# Redesigning a minibinder against NadR, variant by variant

The target was the transcription repressor NadR from Erysipelothrix.

Target sequence: MNGDQRRLEILQSLQLAESAISANQFARQFGVSRQVIVGDVALLRAQGHNINATGKGYIINHSNSLKLERIIAVNHPPEQTRNELELLVSLGVIIRDVTVEHPVYGEITGQLNIASVQDIDDFLNNDVTLLSSLTDGIHLHTILCDNDAHYNKVIEALDHANLRYSN

Starting binder: SKFSILFFFLILFSSDASDEEYREAMKEFLEYLKKNNGENSPMYRVMKQFFDQIIERMEERRRRRQ

Computed backbone of the complex, before any changes:
């Protein structure tokens, strides 16, 4: 197996993985040194793949997936925050980030990577007020959809729920 | 306490706060989250990302005034 084929398989494994995969795991799988795997991941990152090293190994962010990235604008009071997030997750999208307007410093973006009800619970934990207060009123999300038809269903659902900001 | 952290949260999004008041509020808010949720919690990470952006823009504004 040449290095190009090995790097493709590393990328595919990370894209399909539900948890981190270590350099040692890949080294055993491909019969190469750990240092070769570290170099492979560095090359994949240089090619623009969003691979992060964690204490448990490598993970890939969905920005390197085949999913369609779309921006939605929503507007709702804080008490609707969980309903918004649950609606989006139930429609099968990944909520990558949130953007809010700071009155002095402008737009501020934070990474959420919410894809499940468990992710919602992890963020809201015992302090729903904090995230809800940050998103009071108009805020933006980048979402990951399968295609434009999927995106259109999301827009329709947000409209029916009176959550979408539209002029 | 919850009441103390709510005060710092309100400062964070006030249009009238000074840069020093924002810095103090951000510091106290992150310490609260670190104690209650941990540095690896999703909420701590997103709030740190927000605050790092605010600090960068504070420093950019200061440089432009010089």
């Amino acid at each position: 197996m040449n290095g190009d084929q090995r790097r493709l398989e590393i990328l595919q494994s990370l894209q399909l993985a539900e948890s981190a995969i270590s350099a040692n795991q890949f080294a055993r799988q491909f019969g190469v040194s750990r240092q070769v795997i570290v170099g492979d991941v560095a090359l994949l990152r240089a090619q623009g793949h969003n691979i992060n090293a964690t204490g448990k190994g490598y993970i890939i962010n969905h920005s390197n997936s085949l999913k369609l990235e779309r921006i939605i604008a929503v507007n709702h009071p804080p008490e609707q925050t969980r309903n918004e997030l649950e609606l989006l997750v139930s429609l099968g999208v990944i909520i990558r980030d949130v953007t809010v307007e700071h009155p002095v410093y402008g737009e501020i973006t934070g990474q959420l990577n919410i894809a499940s009800v468990q992710d919602i619970d992890d963020f809201l934990n015992n302090d729903v007020t904090l995230l809800s207060s940050l998103t009071d009123g108009i805020h933006l999300h980048t979402i990951l959809c399968d295609n434009d038809a999927h995106y259109n269903k999301v827009i329709e659902a947000l409209d029916h729920a009176n959550l979408r900001y539209s002029n | 306490s919850k009441f103390s952290i709510l005060f710092f949260f309100l400062i964070l999004f006030s249009s009238d706060a000074s840069d020093e008041e924002y810095r103090e509020a951000m510091k106290e808010f992150l310490e609260y989250l670190k104690k209650n949720n941990g540095e690896n919690s999703p909420m701590y990470r997103v709030m740190k990302q927000f605050f790092d952006q605010i600090i960068e823009r504070m420093e950019e504004r200061r440089r432009r005034r010089q």

All structures and outcomes here were predicted rather than measured, and real binding may differ.

## 1. V46M

Carrying V46M, the binder was predicted to bind much like the starting design, which remained the running best. In the binder's third helix, valine and methionine both rested against target G110 and F123, so the extra length found no new partner.

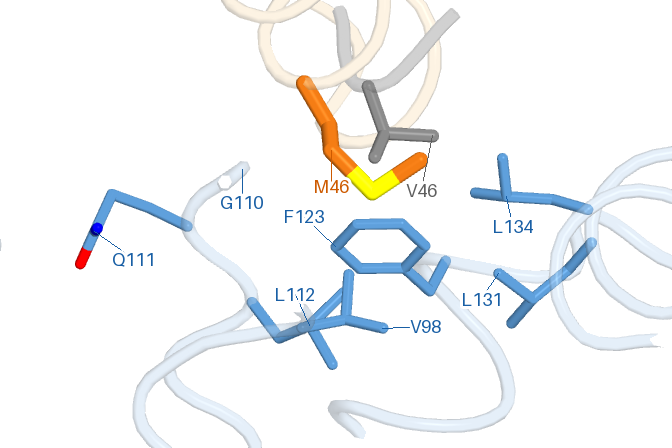
V46M near target G110 and F123, with the old side chain gray, the new one orange and target residues blue. Only one of the repeated predictions is pictured each time, with dashes for its possible hydrogen bonds; the discussion ignores those that don't recur across predictions.

## 2. F50R

The F50R variant's predicted affinity fell sharply, and it was dropped. In helix 3, F50 had covered target V100, I108, T109, G110 and L134. With arginine, the binder could not be placed reliably, plausibly because burying a charge on this largely nonpolar surface is costly.

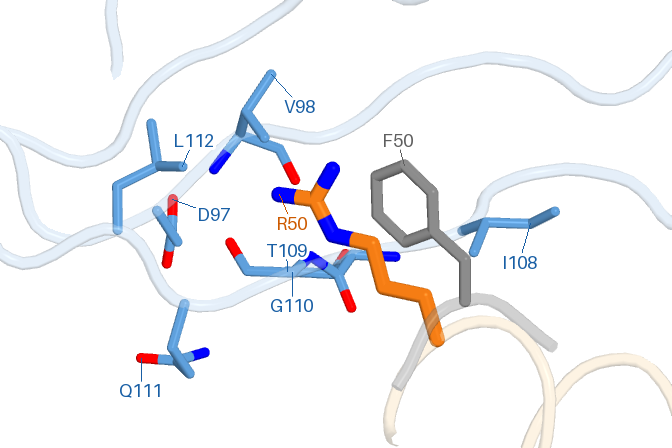
F50R beside target I108, T109 and G110.

## 3. N37R

Checked in silico, N37R looked like a wash and was not kept. In helix 2, asparagine had only grazed target N125. Arginine formed a salt bridge with target D127 and hydrogen bonds to the backbone of F123 and L124. Contacts lost along binder helix 3 may have offset these gains.

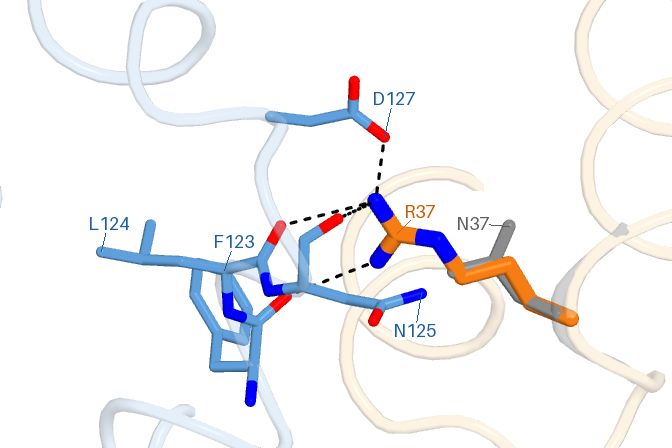
N37R with target F123, L124, N125 and D127.

## 4. F50M

The computed effect of F50M was that binding got neither stronger nor weaker, so the running best stood. Methionine held on to target I108, G110 and L134 but gave up T109 and V100, the latter passing to binder F13. A nonpolar side chain apparently sufficed here without a ring.

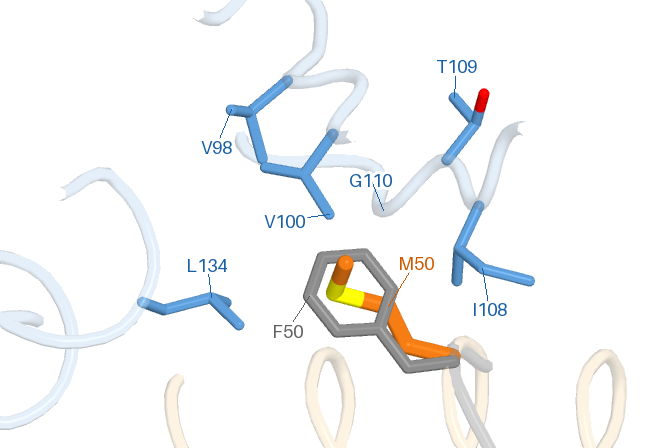
F50M among target V100, I108, G110 and L134.

## 5. F13W+M47F+F50M

Carrying F13W+M47F+F50M, the design was predicted to bind more strongly and became the running best. In helix 1, the larger W13 kept target H102 and L134 and added V100 and P103, while binder S15 also met P103. In helix 3, F47 touched target L134 as methionine had, and M50 made the same contacts as before. Since F50M alone had been neutral, the gain probably required at least one of the other replacements.

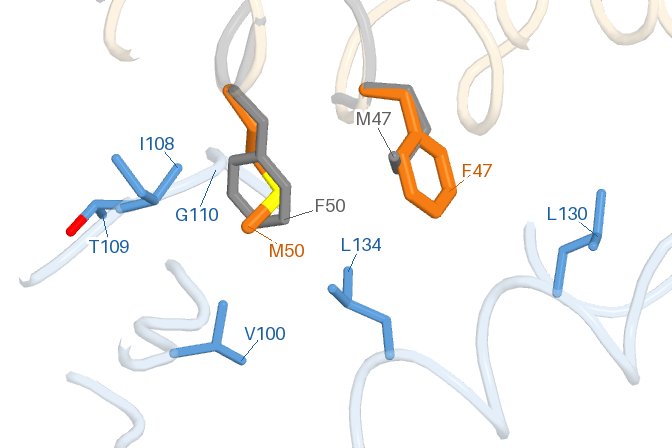
F50M and M47F near target I108, G110, L130 and L134.

## 6. F29L+Q49A+R57H

The F29L+Q49A+R57H variant's modelled affinity decreased greatly, and it was discarded. L29, in helix 2, still met target L130. In helix 3, A49 lost glutamine's hydrogen bond to the target backbone at Q111, and H57 kept the bond to the backbone at Y105 but not E107. These lost bonds were plausible causes, though no replacement was isolated.

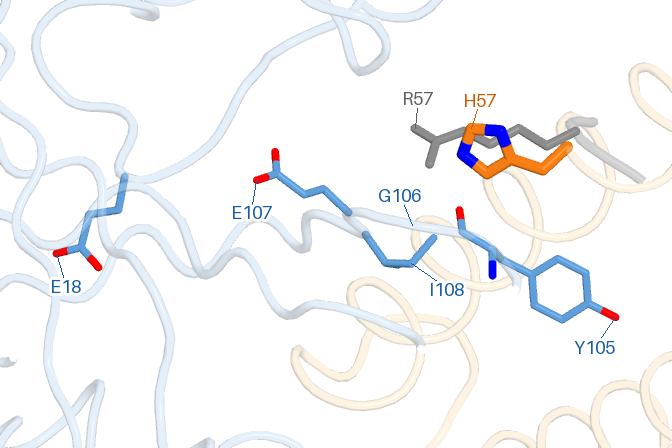
R57H alongside target Y105 and E107.

## 7. F9K

In silico, F9K made little difference and was left behind. In helix 1, phenylalanine had lain against target S133 and L134. Lysine kept S133, left L134 and hydrogen-bonded to target S132, seemingly an even exchange of nonpolar for polar contact.

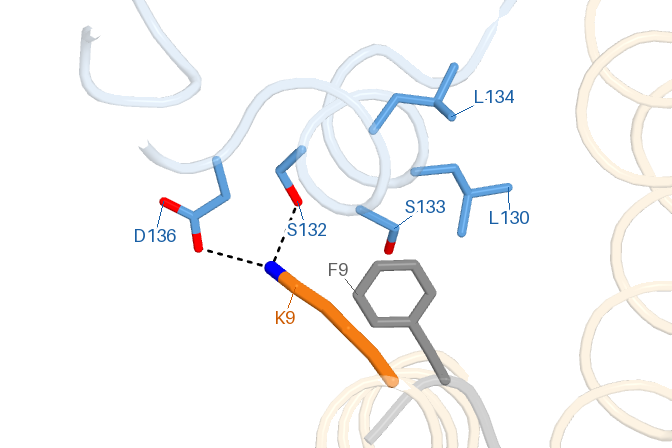
F9K near target S132, S133 and L134.

## 8. I5V

I5V was expected to leave binding about the same, and the running best stayed. In helix 1, isoleucine had no consistent target contact and valine only brushed target L130, so little seemed at stake. A new salt bridge between binder K2 and target D127 brought no evident benefit.

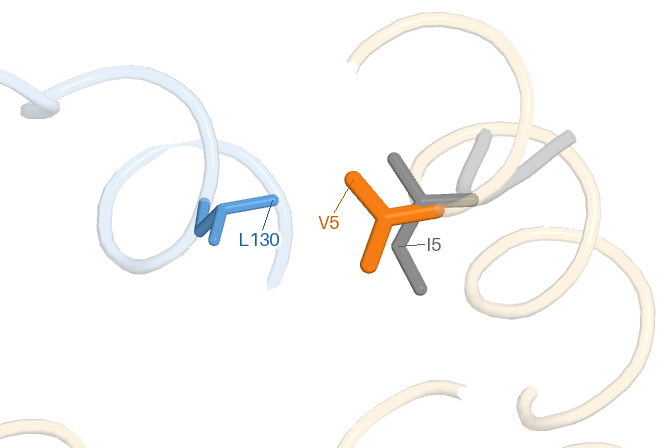
I5V beside target L130.

## 9. F9A+Y32F+V46I

With F9A+Y32F+V46I, the binder was predicted merely to match the running best, and was not adopted. A9 gave up most of phenylalanine's contact, F32 in helix 2 retained target L130, and I46 added target L112 to G110 and F123. Either the ring at binder position 9 mattered little or the other replacements made up for it.

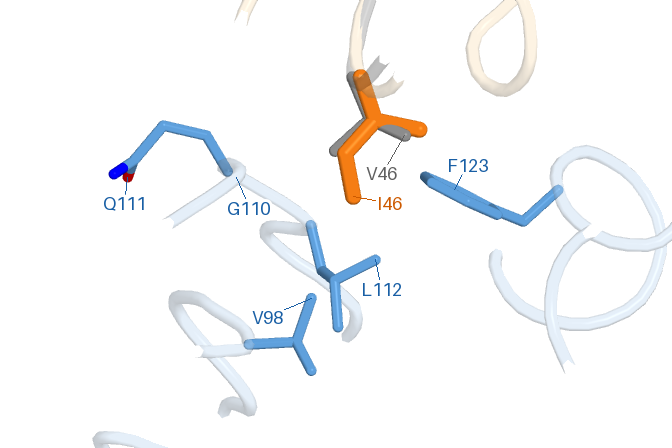
V46I among target G110, L112 and F123.

## 10. Y22W

The Y22W variant's predicted affinity decreased, so tyrosine stayed. From helix 2, Y22 had reached target H102, V104 and Y105, whereas tryptophan met only H102. The backbone hydrogen bond between binder L12 and target H102 also disappeared. The bulkier ring probably fitted this target loop poorly.

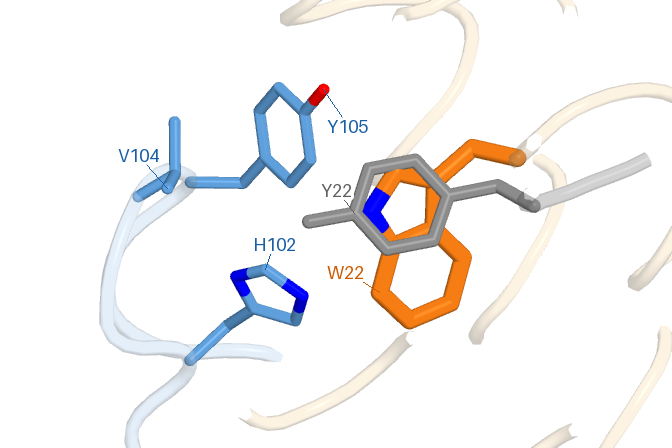
Y22W with target H102, V104 and Y105.

## 11. F9W+R45K+I54F

Checked in silico, F9W+R45K+I54F looked like a major downgrade and was dropped. Binder F9 had contacted target S133 and L134. In helix 3, I54 had lain on target Y105 and I108, while R45 had no stable partner. Crowding by the larger rings was conceivable, but the variant's placement was too uncertain for contacts to explain the result.

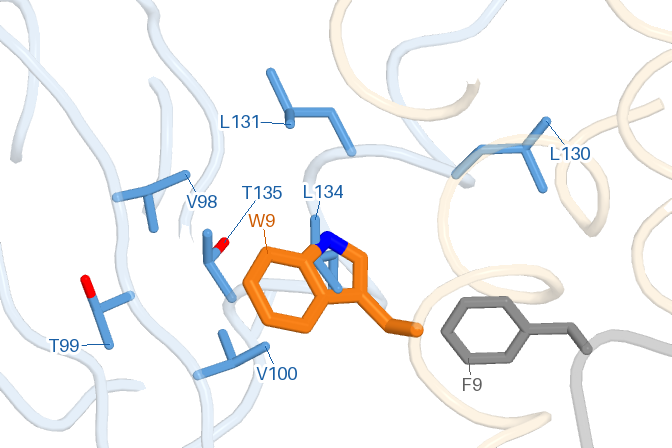
F9W near target V100, L130 and L134.

## 12. D19G+F29V+R57M

The modelled effect of D19G+F29V+R57M was roughly neutral, and the running best was retained. In helix 2, G19 lost aspartate's hydrogen bond to target Y105, and V29 scarcely reached target L130. M57 lost both of arginine's bonds to the target backbone but lay against Y105 and I108. New contacts, including binder F9 and F47 with target L130, may have compensated. The bonds from R57 thus appeared dispensable in this setting.

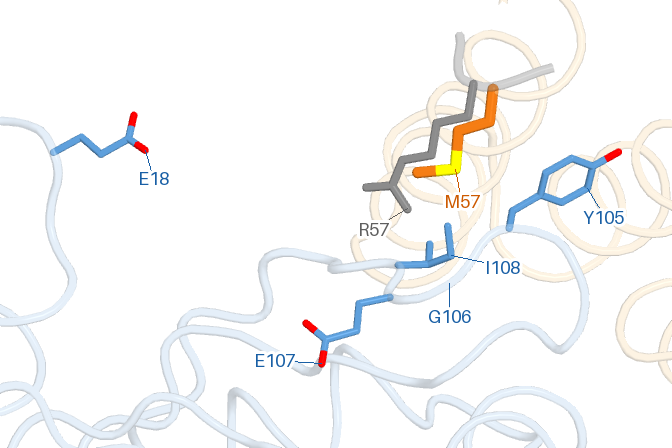
R57M alongside target Y105, E107 and I108.

## 13. V46M

Carrying V46M, the binder was this time predicted to be stronger, and it became the running best. Methionine kept valine's contacts with target G110 and F123 and extended to L131 and L134, nonpolar partners well suited to its flexible chain. The same replacement had been neutral in the starting design, so F13W+M47F+F50M had probably changed the surroundings enough to let it reach these leucines.

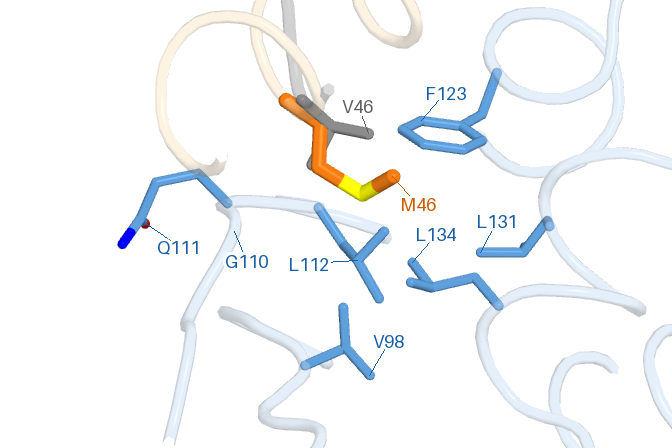
V46M among target G110, F123, L131 and L134.

## 14. S15Q+F47M+R57E

The S15Q+F47M+R57E variant's computed affinity decreased, and it was set aside. Q15, in a binder loop, still touched target P103. M47 lost target L130 and nearly lost L134, while E57 stayed against target Y105 without bonding to the backbone. Glutamate cannot donate hydrogen bonds as arginine does, but thinner packing at binder position 47 could equally have been responsible.

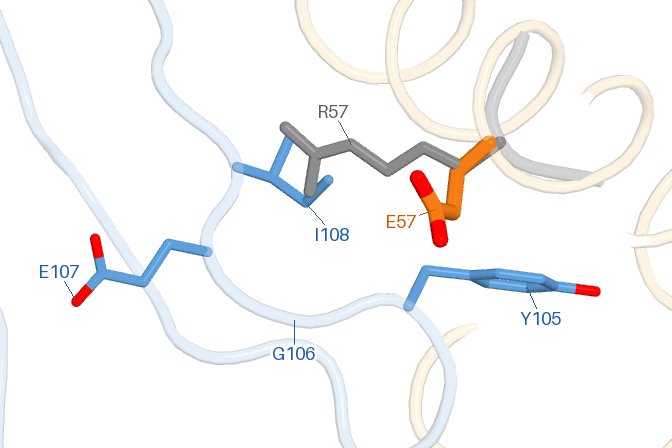
R57E beside target Y105 and E107.

## 15. Q53L

In silico, Q53L looked like a downgrade, so glutamine stayed. In helix 3, Q53 had contacted target I108 and T109 and hydrogen-bonded to the T109 backbone. Leucine retained only I108. This suggested that the target strand needed a polar partner for its backbone as well as nonpolar cover.

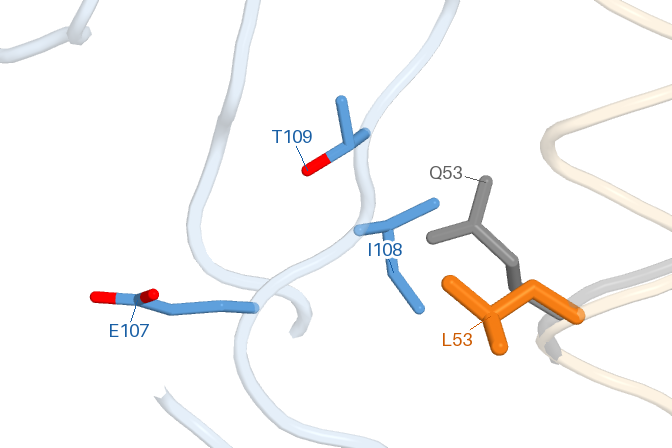
Q53L with target I108 and T109.

## 16. W13F+D19E+Y22F

The predicted effect of W13F+D19E+Y22F was weaker binding, and the variant was not kept. F13 held target L134 but lost V100 and H102. E19 only skimmed target Y105, where aspartate had made a hydrogen bond, and F22 preserved tyrosine's contacts with target H102 and Y105. The smaller ring at binder position 13 was a reasonable suspect, but was not tested alone.

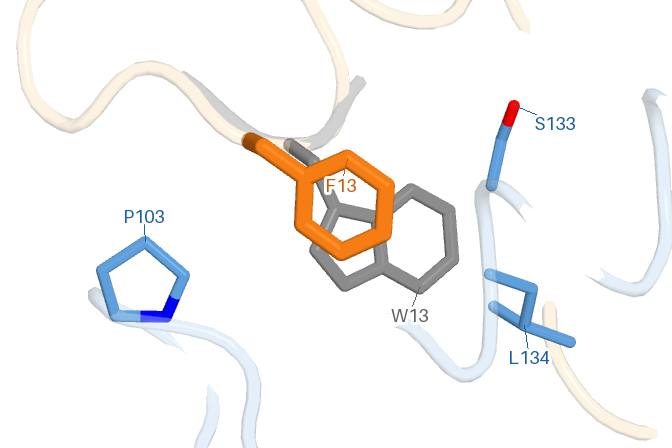
W13F near target P103, S133 and L134.

## 17. F9T+L12Y+Q49T

Carrying F9T+L12Y+Q49T, the binder was predicted to be far weaker than the running best and was discarded. T9 lost target S133 and L134. Y12, in helix 1, met target L134 but lacked the backbone hydrogen bond to H102. T49 touched target Q111 without bonding to its backbone. Both variants that replaced binder Q49 had fared very poorly, which implicated that bond without isolating it.

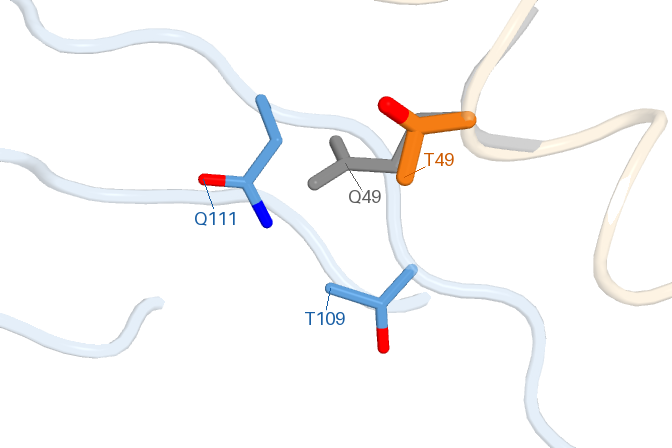
Q49T beside target T109 and Q111.

## 18. L12F

The L12F variant's predicted affinity increased, making it the running best. Phenylalanine preserved leucine's backbone hydrogen bond to target H102 and added packing against H102 and I108. Neighbouring binder W13 traded target H102 for P103 and a hydrogen bond to the S133 backbone. The ring probably helped by covering more surface while leaving the existing bond intact.

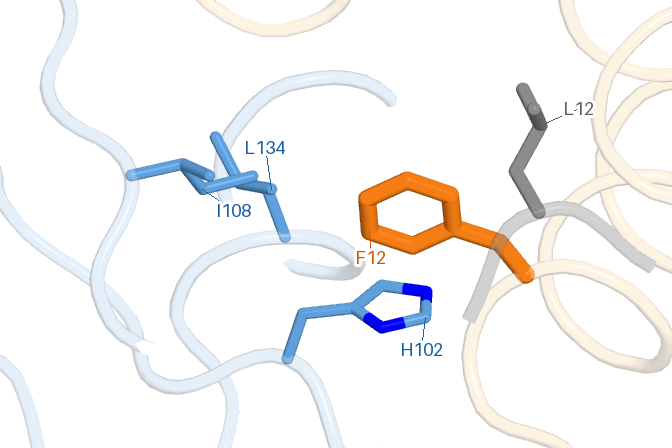
L12F among target H102, I108 and L134.

## The overall best and what the target wants

The overall best carried L12F+F13W+V46M+M47F+F50M. It was predicted to bind far more strongly than the starting design, with a confidently modelled interface.

Final binder: SKFSILFFFLIFWSSDASDEEYREAMKEFLEYLKKNNGENSPMYRMFKQMFDQIIERMEERRRRRQ

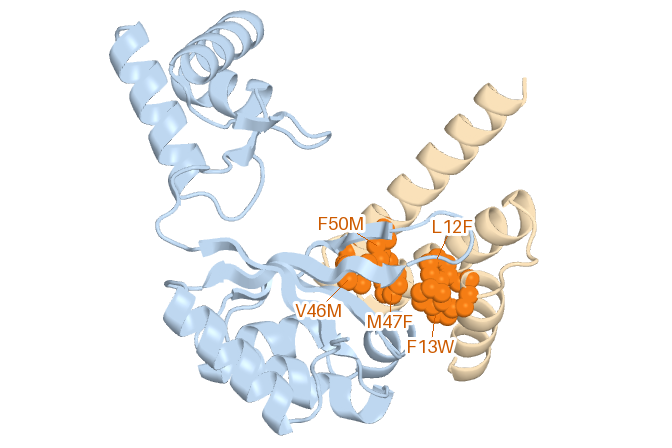
The whole final complex, with the target pale blue, the binder pale orange and side chains that differ from the start as orange spheres.

The predictions favored broad nonpolar cover for target V100, I108, G110, F123, L130, L131 and L134. Aromatic rings at binder positions 12, 13 and 47 and methionines at 46 and 50 supplied it. Only F12 and M46 showed gains as single replacements, M46 only after its surroundings had changed, and phenylalanine had served about as well as methionine at 50.

Around this patch, the predictions favored hydrogen bonds to the target backbone, from binder Q53 to T109 and, less certainly, from binder Q49 to Q111. At the target loop from H102 to Y105, they favored tyrosine over tryptophan at binder position 22 and an intact backbone hydrogen bond from position 12. Binder I54 and R57 also lay against this loop, although methionine was tolerated at 57 in one combination. Binder positions 5, 9 and 37 each accepted a replacement without benefit.

The predictions argued against arginine at binder position 50, leucine at 53 and tryptophan at 22, and they suggested caution about enlarging positions 9 and 54 together. Added bulk appeared most useful where it reached more nonpolar target surface and preserved the hydrogen bonds already there.